Interviewer: The target is a putative pre-16S rRNA nuclease from bacteria, possibly a single domain of it: MARILSVDFGRRRIGLAVCDELHISVRGLPTLKVRNFNDSVAQVAKCAKCEVVEEVVIGLPLNMDGSHGEMAQVVENFASQLAVLCNLPVRTFDERLSSVGAKRELMHAKKSKGEVDRMAAVLILETYLQHKGR

The starting nanobody, numbered sequentially along its chain, is: QVQLVESGGGLVQAGGSLRLSCAASGFTVSRYSAAWYRQAPGKEREWVAAIFSGDDSTRYADSVKGRFTISRDNAKNTVYLQMNSLKPEDTAVYYCNVARNGGDYLWKIYWGQGTQVTVSA

Here is the predicted structure of the unmutated complex.
């Protein structure tokens, strides 16, 4: 099976996680500090190459009614650009399908923002693997 | 049927220019991001240039900045790579790709078959 990189996109910080080829374990990676959108695409593309992943999944922060807010549109543009730069399939994955939002709120009470971003990427990937495995 | 067909390659002397074309059929290329890659003999395929959906912003590999220009003509459904000041190191098979999303939140990569560029000293 393919190694997958998950991305919790943010304008200043990007949370990352990767799974093994058997989809058994998920490991958080160091949170990226990014200067701007172009830097975010470049740094994530480099990470995907270093981790030798074959697929990227990005959390999609839809509004509660399912509509695309500003951040969701940014994430979709990011996905499009990353796909051509990495030469990899890229999927956006609706964050409302998981407890990422609720768990993120609880984590902010005790953890740094970078730790929250990393754990969010782990939760995105774990949830995605559960849906993919069905 | 979705197809990408590269053309415009050939033999050229160092310092010369070529324009590669990547003609798309079966879909509207301007809706998606596109890129050029190249593969020299015995080397891994490497990214060269990209043009992004939405605003047509562009990005280039450091090795080609200032010499190569990616563009597209939406009326002809074609992506171009203008290559100026060519060097022997630019010798490779050039491929275009497109990242397409069919509305299922998944961007997949589609490739052409490539066109050979040979730059003689």
């Amino acid at each position: 099976m393919a190694r997958i990189l998950s991305v919790d996109f943010g304008r200043r910080r990007i949370g990352l996680a990767v799974c093994d080829e058997l989809h058994i374990s998920v490991r958080g990676l160091p949170t990226l500090k990014v200067r701007n959108f172009n830097d975010s695409v470049a740094q994530v593309a480099k990470c995907a190459k270093c981790e030798v992943v074959e697929e990227v999944v990005i959390g999609l922060p839809l509004n509660m009614d399912g509509s695309h807010g500003e951040m969701a549109q940014v994430v979709e543009n990011f996905a499009s650009q990353l796909a051509v730069l990495c030469n990899l399939p890229v999927r956006t994955f609706d964050e409302r399908l998981s407890s990422v939002g609720a768990k993120r709120e609880l984590m902010h009470a005790k953890k740094s923002k970078g730790e929250v971003d990393r754990m969010a990427a782990v939760l995105i990937l774990e949830t995605y693997l559960q849906h993919k495995g069905r | 049927q979705v197809q990408l067909v590269e053309s415009g390659g050939g033999l050229v002397q160092a310092g010369g220019s070529l324009r590669l074309s990547c003609a798309a059929s079966g879909f509207t290329v301007s809706r998606y991001s596109a890129a050029w890659y190249r593969q020299a003999p015995g080397k891994e395929r490497e990214w060269v240039a990209a043009i992004f959906s939405g605003d047509d912003s562009t990005r280039y590999a450091d090795s080609v900045k200032g010499r190569f220009t990616i563009s597209r003509d939406n009326a002809k459904n074609t992506v171009y790579l203008q290559m100026n000041s060519l060097k022997p190191e630019d010798t490779a098979v050039y491929y275009c790709n497109v990242a397409r999303n069919g509305g299922d939140y998944l961007w997949k990569i589609y490739w052409g078959q490539g066109t050979q560029v040979t730059v003689s000293a």

Designer: Every structure and outcome here is a prediction, with no binding measurements behind it.

Interviewer: The first step puts S33R, F52S and Y105N into the binder. What do the original residues touch?

Designer: Ser33 in CDR1 hydrogen-bonds to target Ser80 and rests on Val84. Phe52 in CDR2 lies against target Gln81 and Val84. Tyr105 in CDR3 meets target Leu60 and pairs its backbone with Thr92. The calculation strongly disfavors the variant, finding no reliable pose. Losing aromatic packing while adding a bulky charge may be responsible.

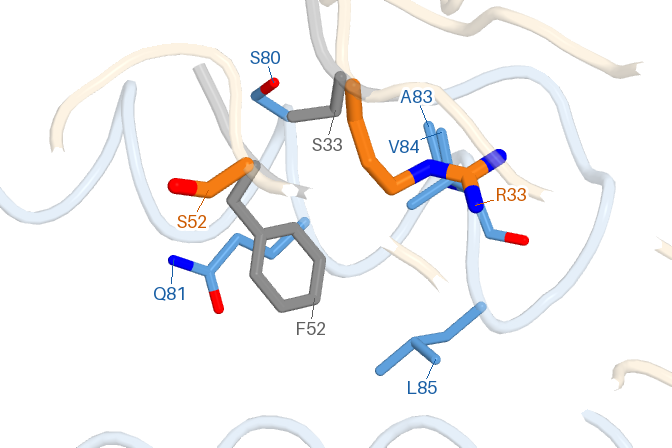
S33R and F52S, overlaid on the earlier pose near target Ser80, Gln81 and Val84, with old side chains gray, new ones orange and target residues blue. Throughout, dashed lines are the polar contacts of just the one model drawn; some don't hold up in repeat predictions, and the text doesn't count them.

Interviewer: What about S33W, F52Y and L106G?

Designer: The first two face that same helix, while Leu106 in CDR3 leans on target Arg91. A much weaker binder is expected, with no dependable pose. Tryptophan may crowd the helix, and glycine gives up leucine's packing.

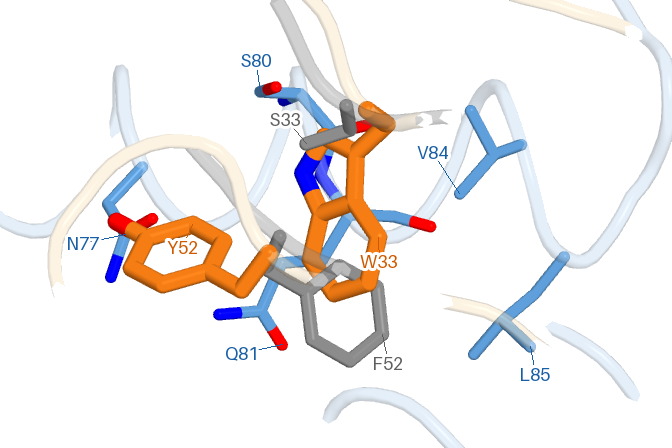
S33W and F52Y, overlaid on the earlier pose beside target Ser80, Gln81 and Val84.

Interviewer: And S57T with Y105F?

Designer: Ser57 in CDR2 makes no lasting contact, and Tyr105 sits by target Leu60 and Thr92. This pair is heavily disfavored and yields no trustworthy pose. The contacts don't explain why such conservative substitutions cost so much.

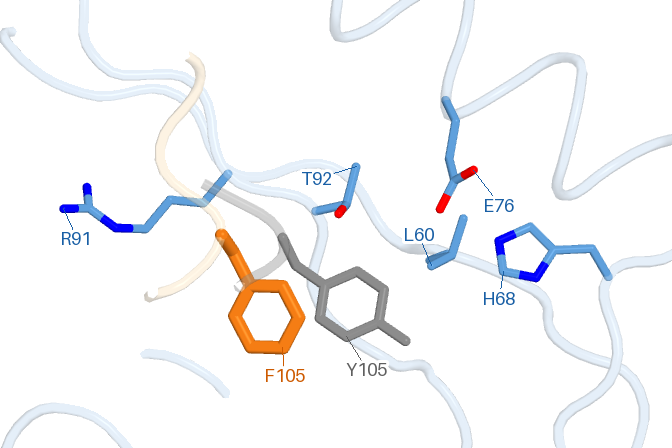
Y105F near target Leu60, Arg91 and Thr92.

Interviewer: Next come A99M and I109W, both in CDR3.

Designer: Ala99 grazes target Ser80, Ala83 and Val84, and Ile109 rests on Ala83 and Asn87. Predicted binding is far weaker, with no convincing placement. Both side chains grow toward the same helix, where there is probably too little room.

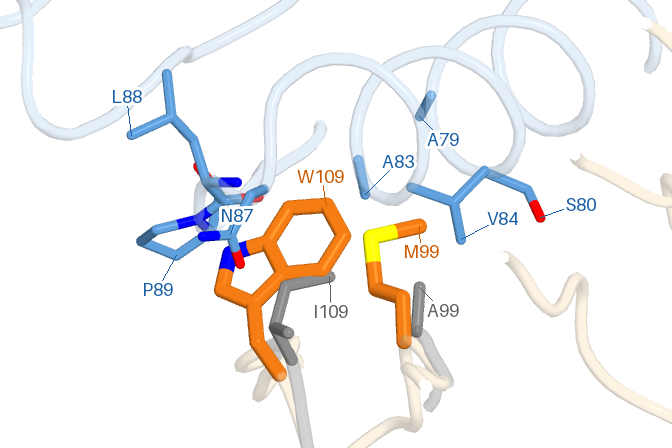
A99M and I109W, overlaid on the earlier pose by target Ser80, Ala83, Val84 and Asn87.

Interviewer: How do A34M and S53A fare?

Designer: Ala34 in CDR1 brushes target Val84, and Ser53 in CDR2 hydrogen-bonds to Ser80. The calculation favors this pair, so it replaces the starting design as the current lead. Met34 still only brushes Val84, and Ala53 lightly touches target Asn77. The serine's hydrogen bond seems dispensable, but the contacts leave the gain unexplained.

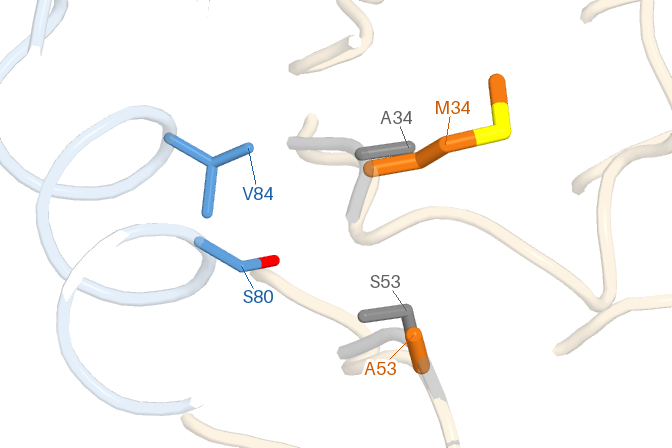
S53A and A34M near target Ser80 and Val84.

Interviewer: From there, what do L106P and W107F do?

Designer: Leu106 lies on target Pro89 and Arg91. Its CDR3 neighbor Trp107 covers target Ala79, Ser80 and Val90, pairing backbones with Val90. The variant is expected to be a far weaker binder, and has no credible pose. Proline may distort the paired backbone, and phenylalanine offers less surface.

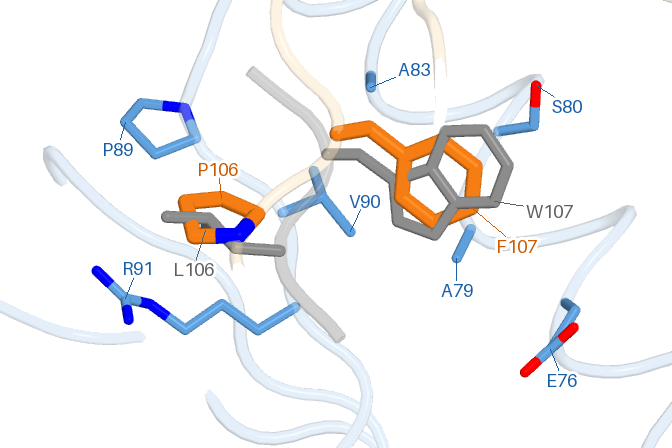
W107F and L106P by target Ala79, Ser80, Pro89, Val90 and Arg91.

Interviewer: What about F52K and Y105H?

Designer: Phe52 contacts target Gln81 and Val84, and Tyr105 contacts Leu60 and Thr92. The calculation strongly disfavors the pair and cannot place it reliably. A charged lysine may be a poor replacement for a ring beside Val84, though histidine could also contribute.

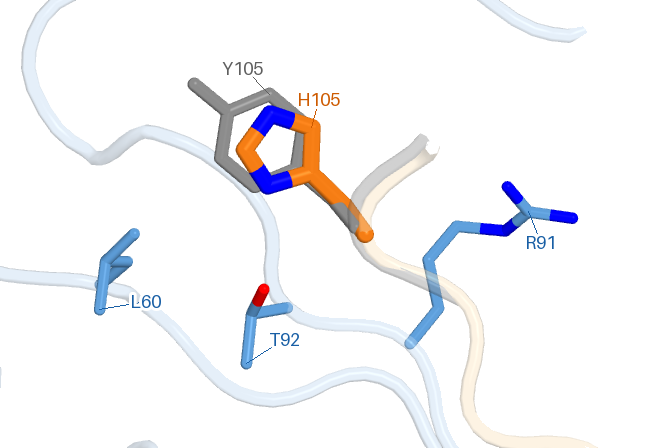
Y105H beside target Leu60, Arg91 and Thr92.

Interviewer: And D104Y, L106I and W107F together?

Designer: Asp104 in CDR3 just reaches target Arg91, while Leu106 and Trp107 cover the Pro89 to Arg91 stretch and the adjacent helix. Much weaker binding is predicted, without a reliable pose. W107F recurs here, which casts suspicion on the smaller ring without isolating it.

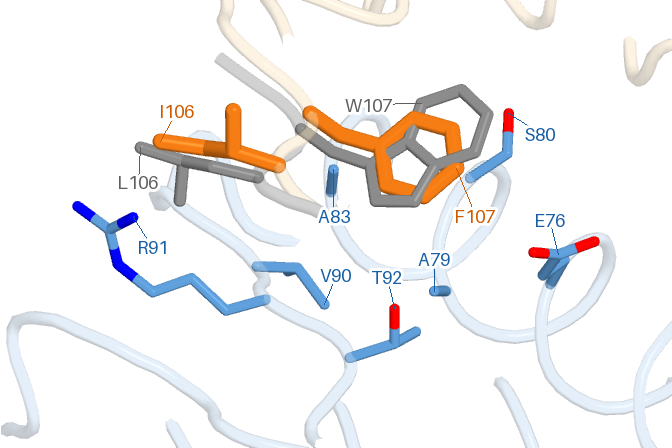
W107F and L106I near target Ala79, Ser80, Val90 and Arg91.

Interviewer: The next step pairs N97T with Y105G.

Designer: Asn97, at the base of CDR3, skims target Val84 and Asn87, and Tyr105 still rests on Leu60 and pairs with Thr92. This is expected to be a much stronger binder and becomes the current lead. Thr97 has no stable contact. Gly105 keeps the backbone pairing and adds hydrogen bonding to Thr92. Binder Ala99 now meets target Ser80, and Trp107 hydrogen-bonds to target Glu76, although Ser33 loses its bond to Ser80. Glycine may let the loop settle against the strand, but the credit cannot be separated from N97T.

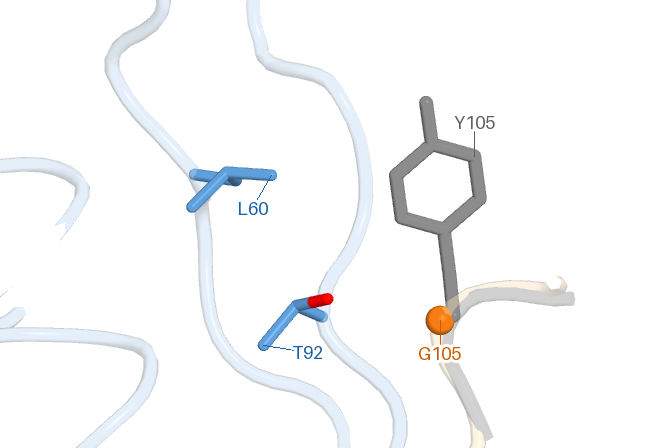
Y105G by target Leu60 and Thr92.

Interviewer: What follows from F52P and G105K?

Designer: Phe52 now spans target Gln81, Val84 and Leu85, and Gly105 bonds to Thr92. The pair is disfavored by the calculation. Pro52 packs only against Gln81, and Lys105 keeps the backbone pairing but not the additional bonding. Binder Ser33 regains its bond to target Ser80, but that apparently cannot offset the losses.

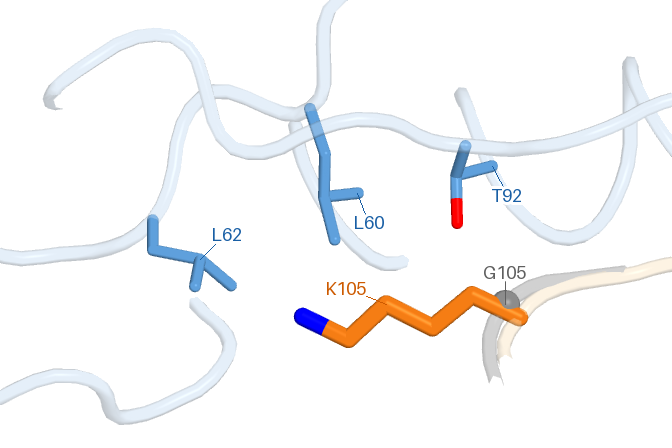
G105K near target Leu60, Leu62 and Thr92.

Interviewer: How about S33F with D104Y?

Designer: Ser33 rests on target Val84, and Asp104 has a backbone hydrogen bond with Arg91. The prediction is a far weaker binder. The pose moves, with Phe33 against target Ser80 and Tyr104 only grazing Arg91 and Thr92. In the binder's framework, Tyr37 leaves target Asn87 and Trp47 leaves Leu85. The large ring may displace the helix, while tyrosine removes a charge suited to Arg91.

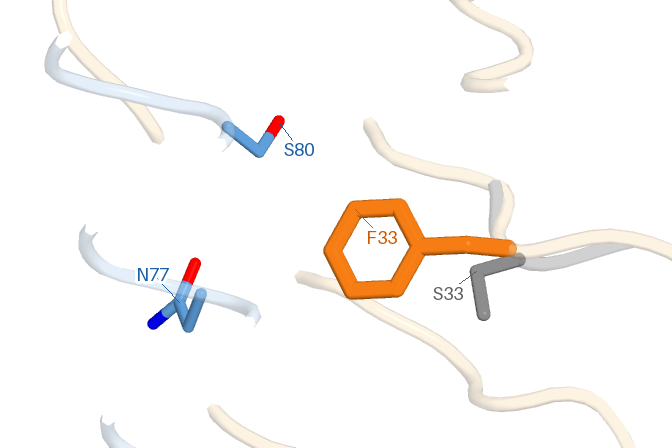
S33F near target Asn77 and Ser80, with the old binder overlaid on the new pose.

Interviewer: Then S33N, A53S and I109A?

Designer: Ser33 touches target Val84, Ala53 has no persistent partner, and Ile109 covers Ala83, Val84 and Asn87. The calculation disfavors this by a wide margin. In an altered pose, Asn33 skims target Glu76, Ser53 finds no partner, and Ala109 retains only Val84. Binder Tyr37 loses hydrogen bonds to target Val84 and Asn87. Alanine may be too small for this nonpolar patch.

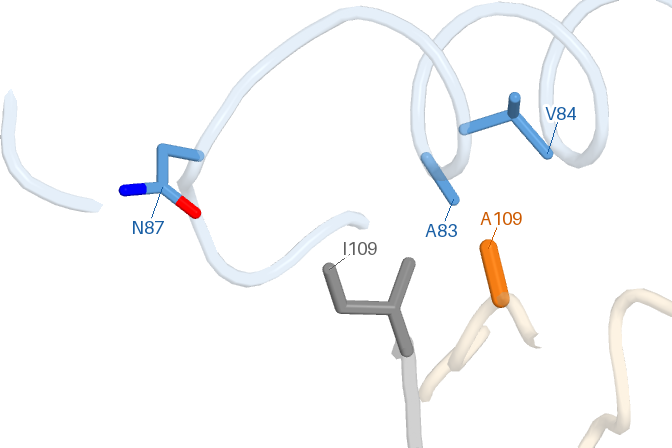
I109A beside target Ala83, Val84 and Asn87.

Interviewer: And S33V, R100I and I109V?

Designer: Ser33 and Ile109 start from those same contacts, and Arg100 in CDR3 has no steady partner. A stronger binder is expected, and it takes over as the current lead. The pose shifts, setting Val33 against target Asn77 and Gln81, and Val109 against Ala83 and Val84. Ile100 makes no lasting contact. Binder Tyr37 again loses those hydrogen bonds, but Trp47 gains target Asn38, Phe52 gains Phe37, and Thr97 gains Val84. Compact nonpolar side chains plausibly suit this seating, though no single substitution can claim the gain.

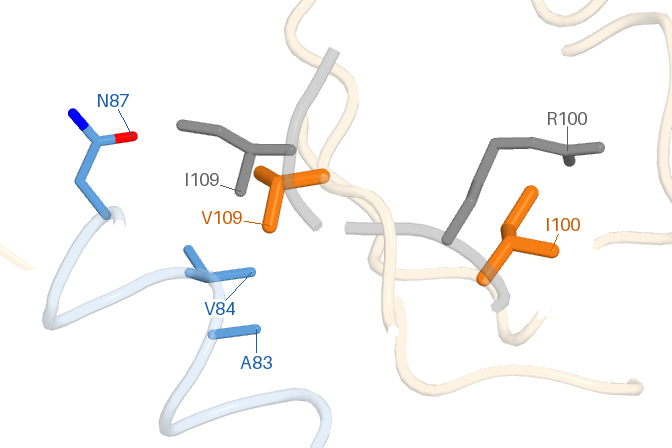
I109V and R100I, with target Ala83, Val84 and Asn87.

Interviewer: What happens with A35G and D104E?

Designer: Ala35 in CDR1 lightly touches target Gln81, and Asp104 now forms a salt bridge with Arg91. These are strongly disfavored. The binder repositions, Gly35 grazes target Val84, and Glu104 has a backbone hydrogen bond with Arg91 in place of the bridge. Since the charge is unchanged, side-chain length may matter, though glycine could also loosen the fold.

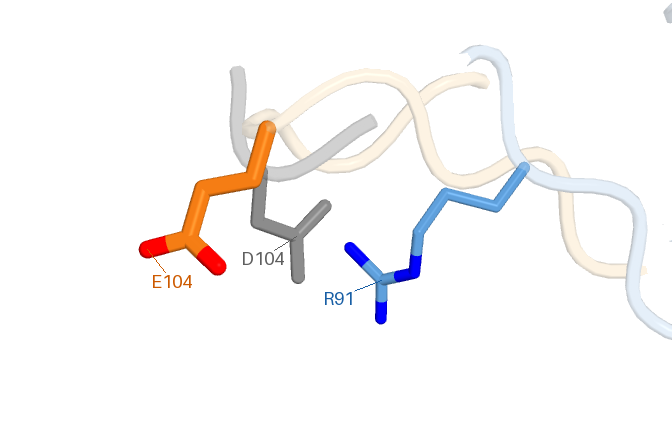
D104E next to target Arg91.

Interviewer: What about A53Y with W107E?

Designer: Ala53 skims target Gln73 and Asn77. Trp107 lies between the target's helix, at Glu76, Ala79 and Ser80, and its strand, from Val90 to Thr92, hydrogen-bonding to Val90 and Thr92. Expected binding falls sharply, and no reliable pose emerges. Glutamate would forfeit the ring's packing and bring negative charge near Glu76, and tyrosine may add crowding.

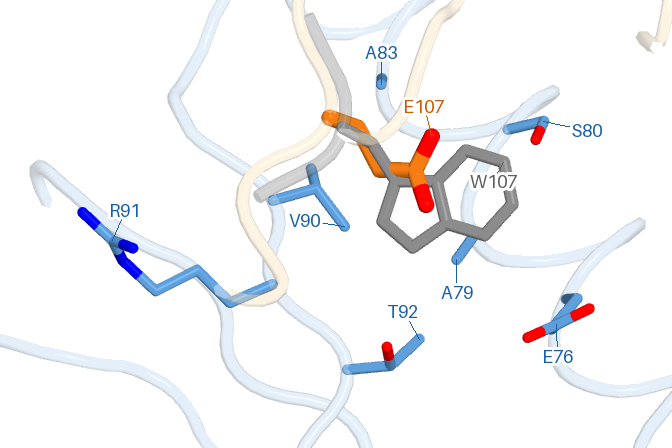
W107E among target Glu76, Ala79, Ser80, Val90 and Thr92.

Interviewer: And A53S with G105Y?

Designer: Ala53 sits lightly by target Gln73 and Asn77, and Gly105 pairs with the Thr92 backbone. Restoring both starting residues is heavily disfavored, leaving no dependable pose. The starting design accommodates both, so their fit probably depends on the other substitutions and the shifted seating.

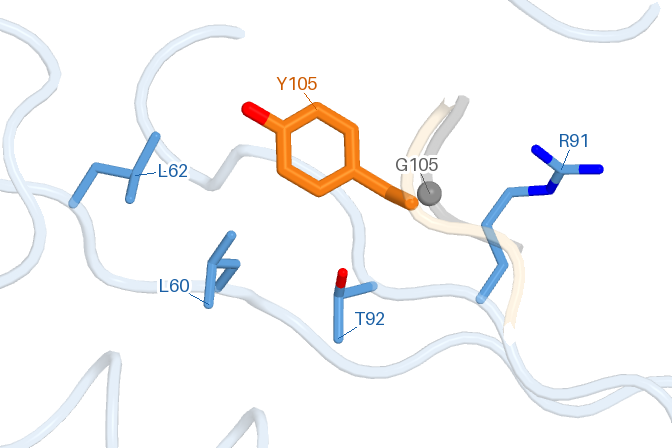
G105Y near target Leu60, Leu62, Arg91 and Thr92.

Interviewer: How do A53P and L106V compare?

Designer: Ala53 has those same light contacts, and Leu106 rests on target Pro89 and Arg91. This is expected to be a much weaker binder, with no convincing placement. Proline may strain CDR2, and the shorter valine may not reach leucine's partners.

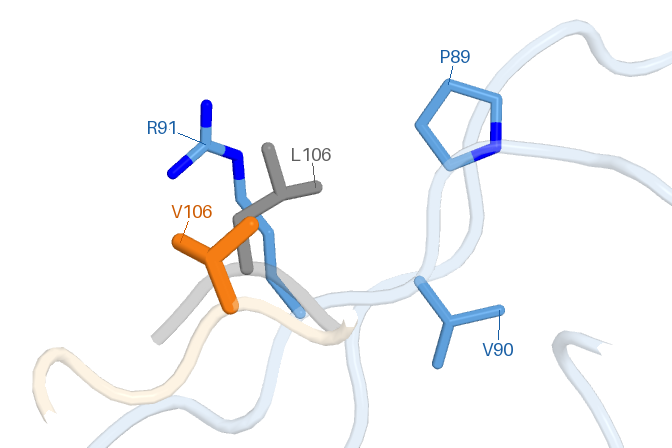
L106V by target Pro89, Val90 and Arg91.

Interviewer: Which design comes out best overall?

Designer: The current lead, carrying S33V, A34M, S53A, N97T, R100I, Y105G and I109V. It has a confidently modelled interface and is expected to be a much stronger binder than the start: QVQLVESGGGLVQAGGSLRLSCAASGFTVSRYVMAWYRQAPGKEREWVAAIFAGDDSTRYADSVKGRFTISRDNAKNTVYLQMNSLKPEDTAVYYCTVAINGGDGLWKVYWGQGTQVTVSA

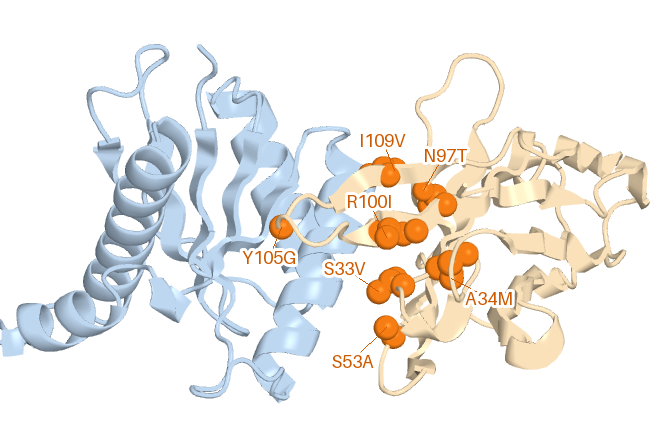
The final complex, with the target pale blue, the binder pale orange and side chains that differ from the start as orange spheres.

Interviewer: So what does this target want from a binder?

Designer: The predictions favor a CDR3 running along the target's strand, with binder Gly105 and Trp107 pairing backbones with target Thr92 and Val90. They favor a broad tryptophan at 107 between strand and helix, leucine at 106 over target Pro89 and Arg91, and a short acid at 104 for Arg91. Against the helix from Asn77 to Val84, compact nonpolar residues do best: binder Val33, Ala99 and Val109. Binder aromatics complete the interface, with Tyr37 and Trp111 on target Val84, Trp47 on Asn38 and Phe52 on Phe37.

Disfavored variants include those with bulk at 33, 99 or 109, proline in the contacting loops, or replacements for Phe52, Asp104, Leu106 or Trp107. Because substitutions always come in groups, these are predicted tendencies, and no position's effect is isolated.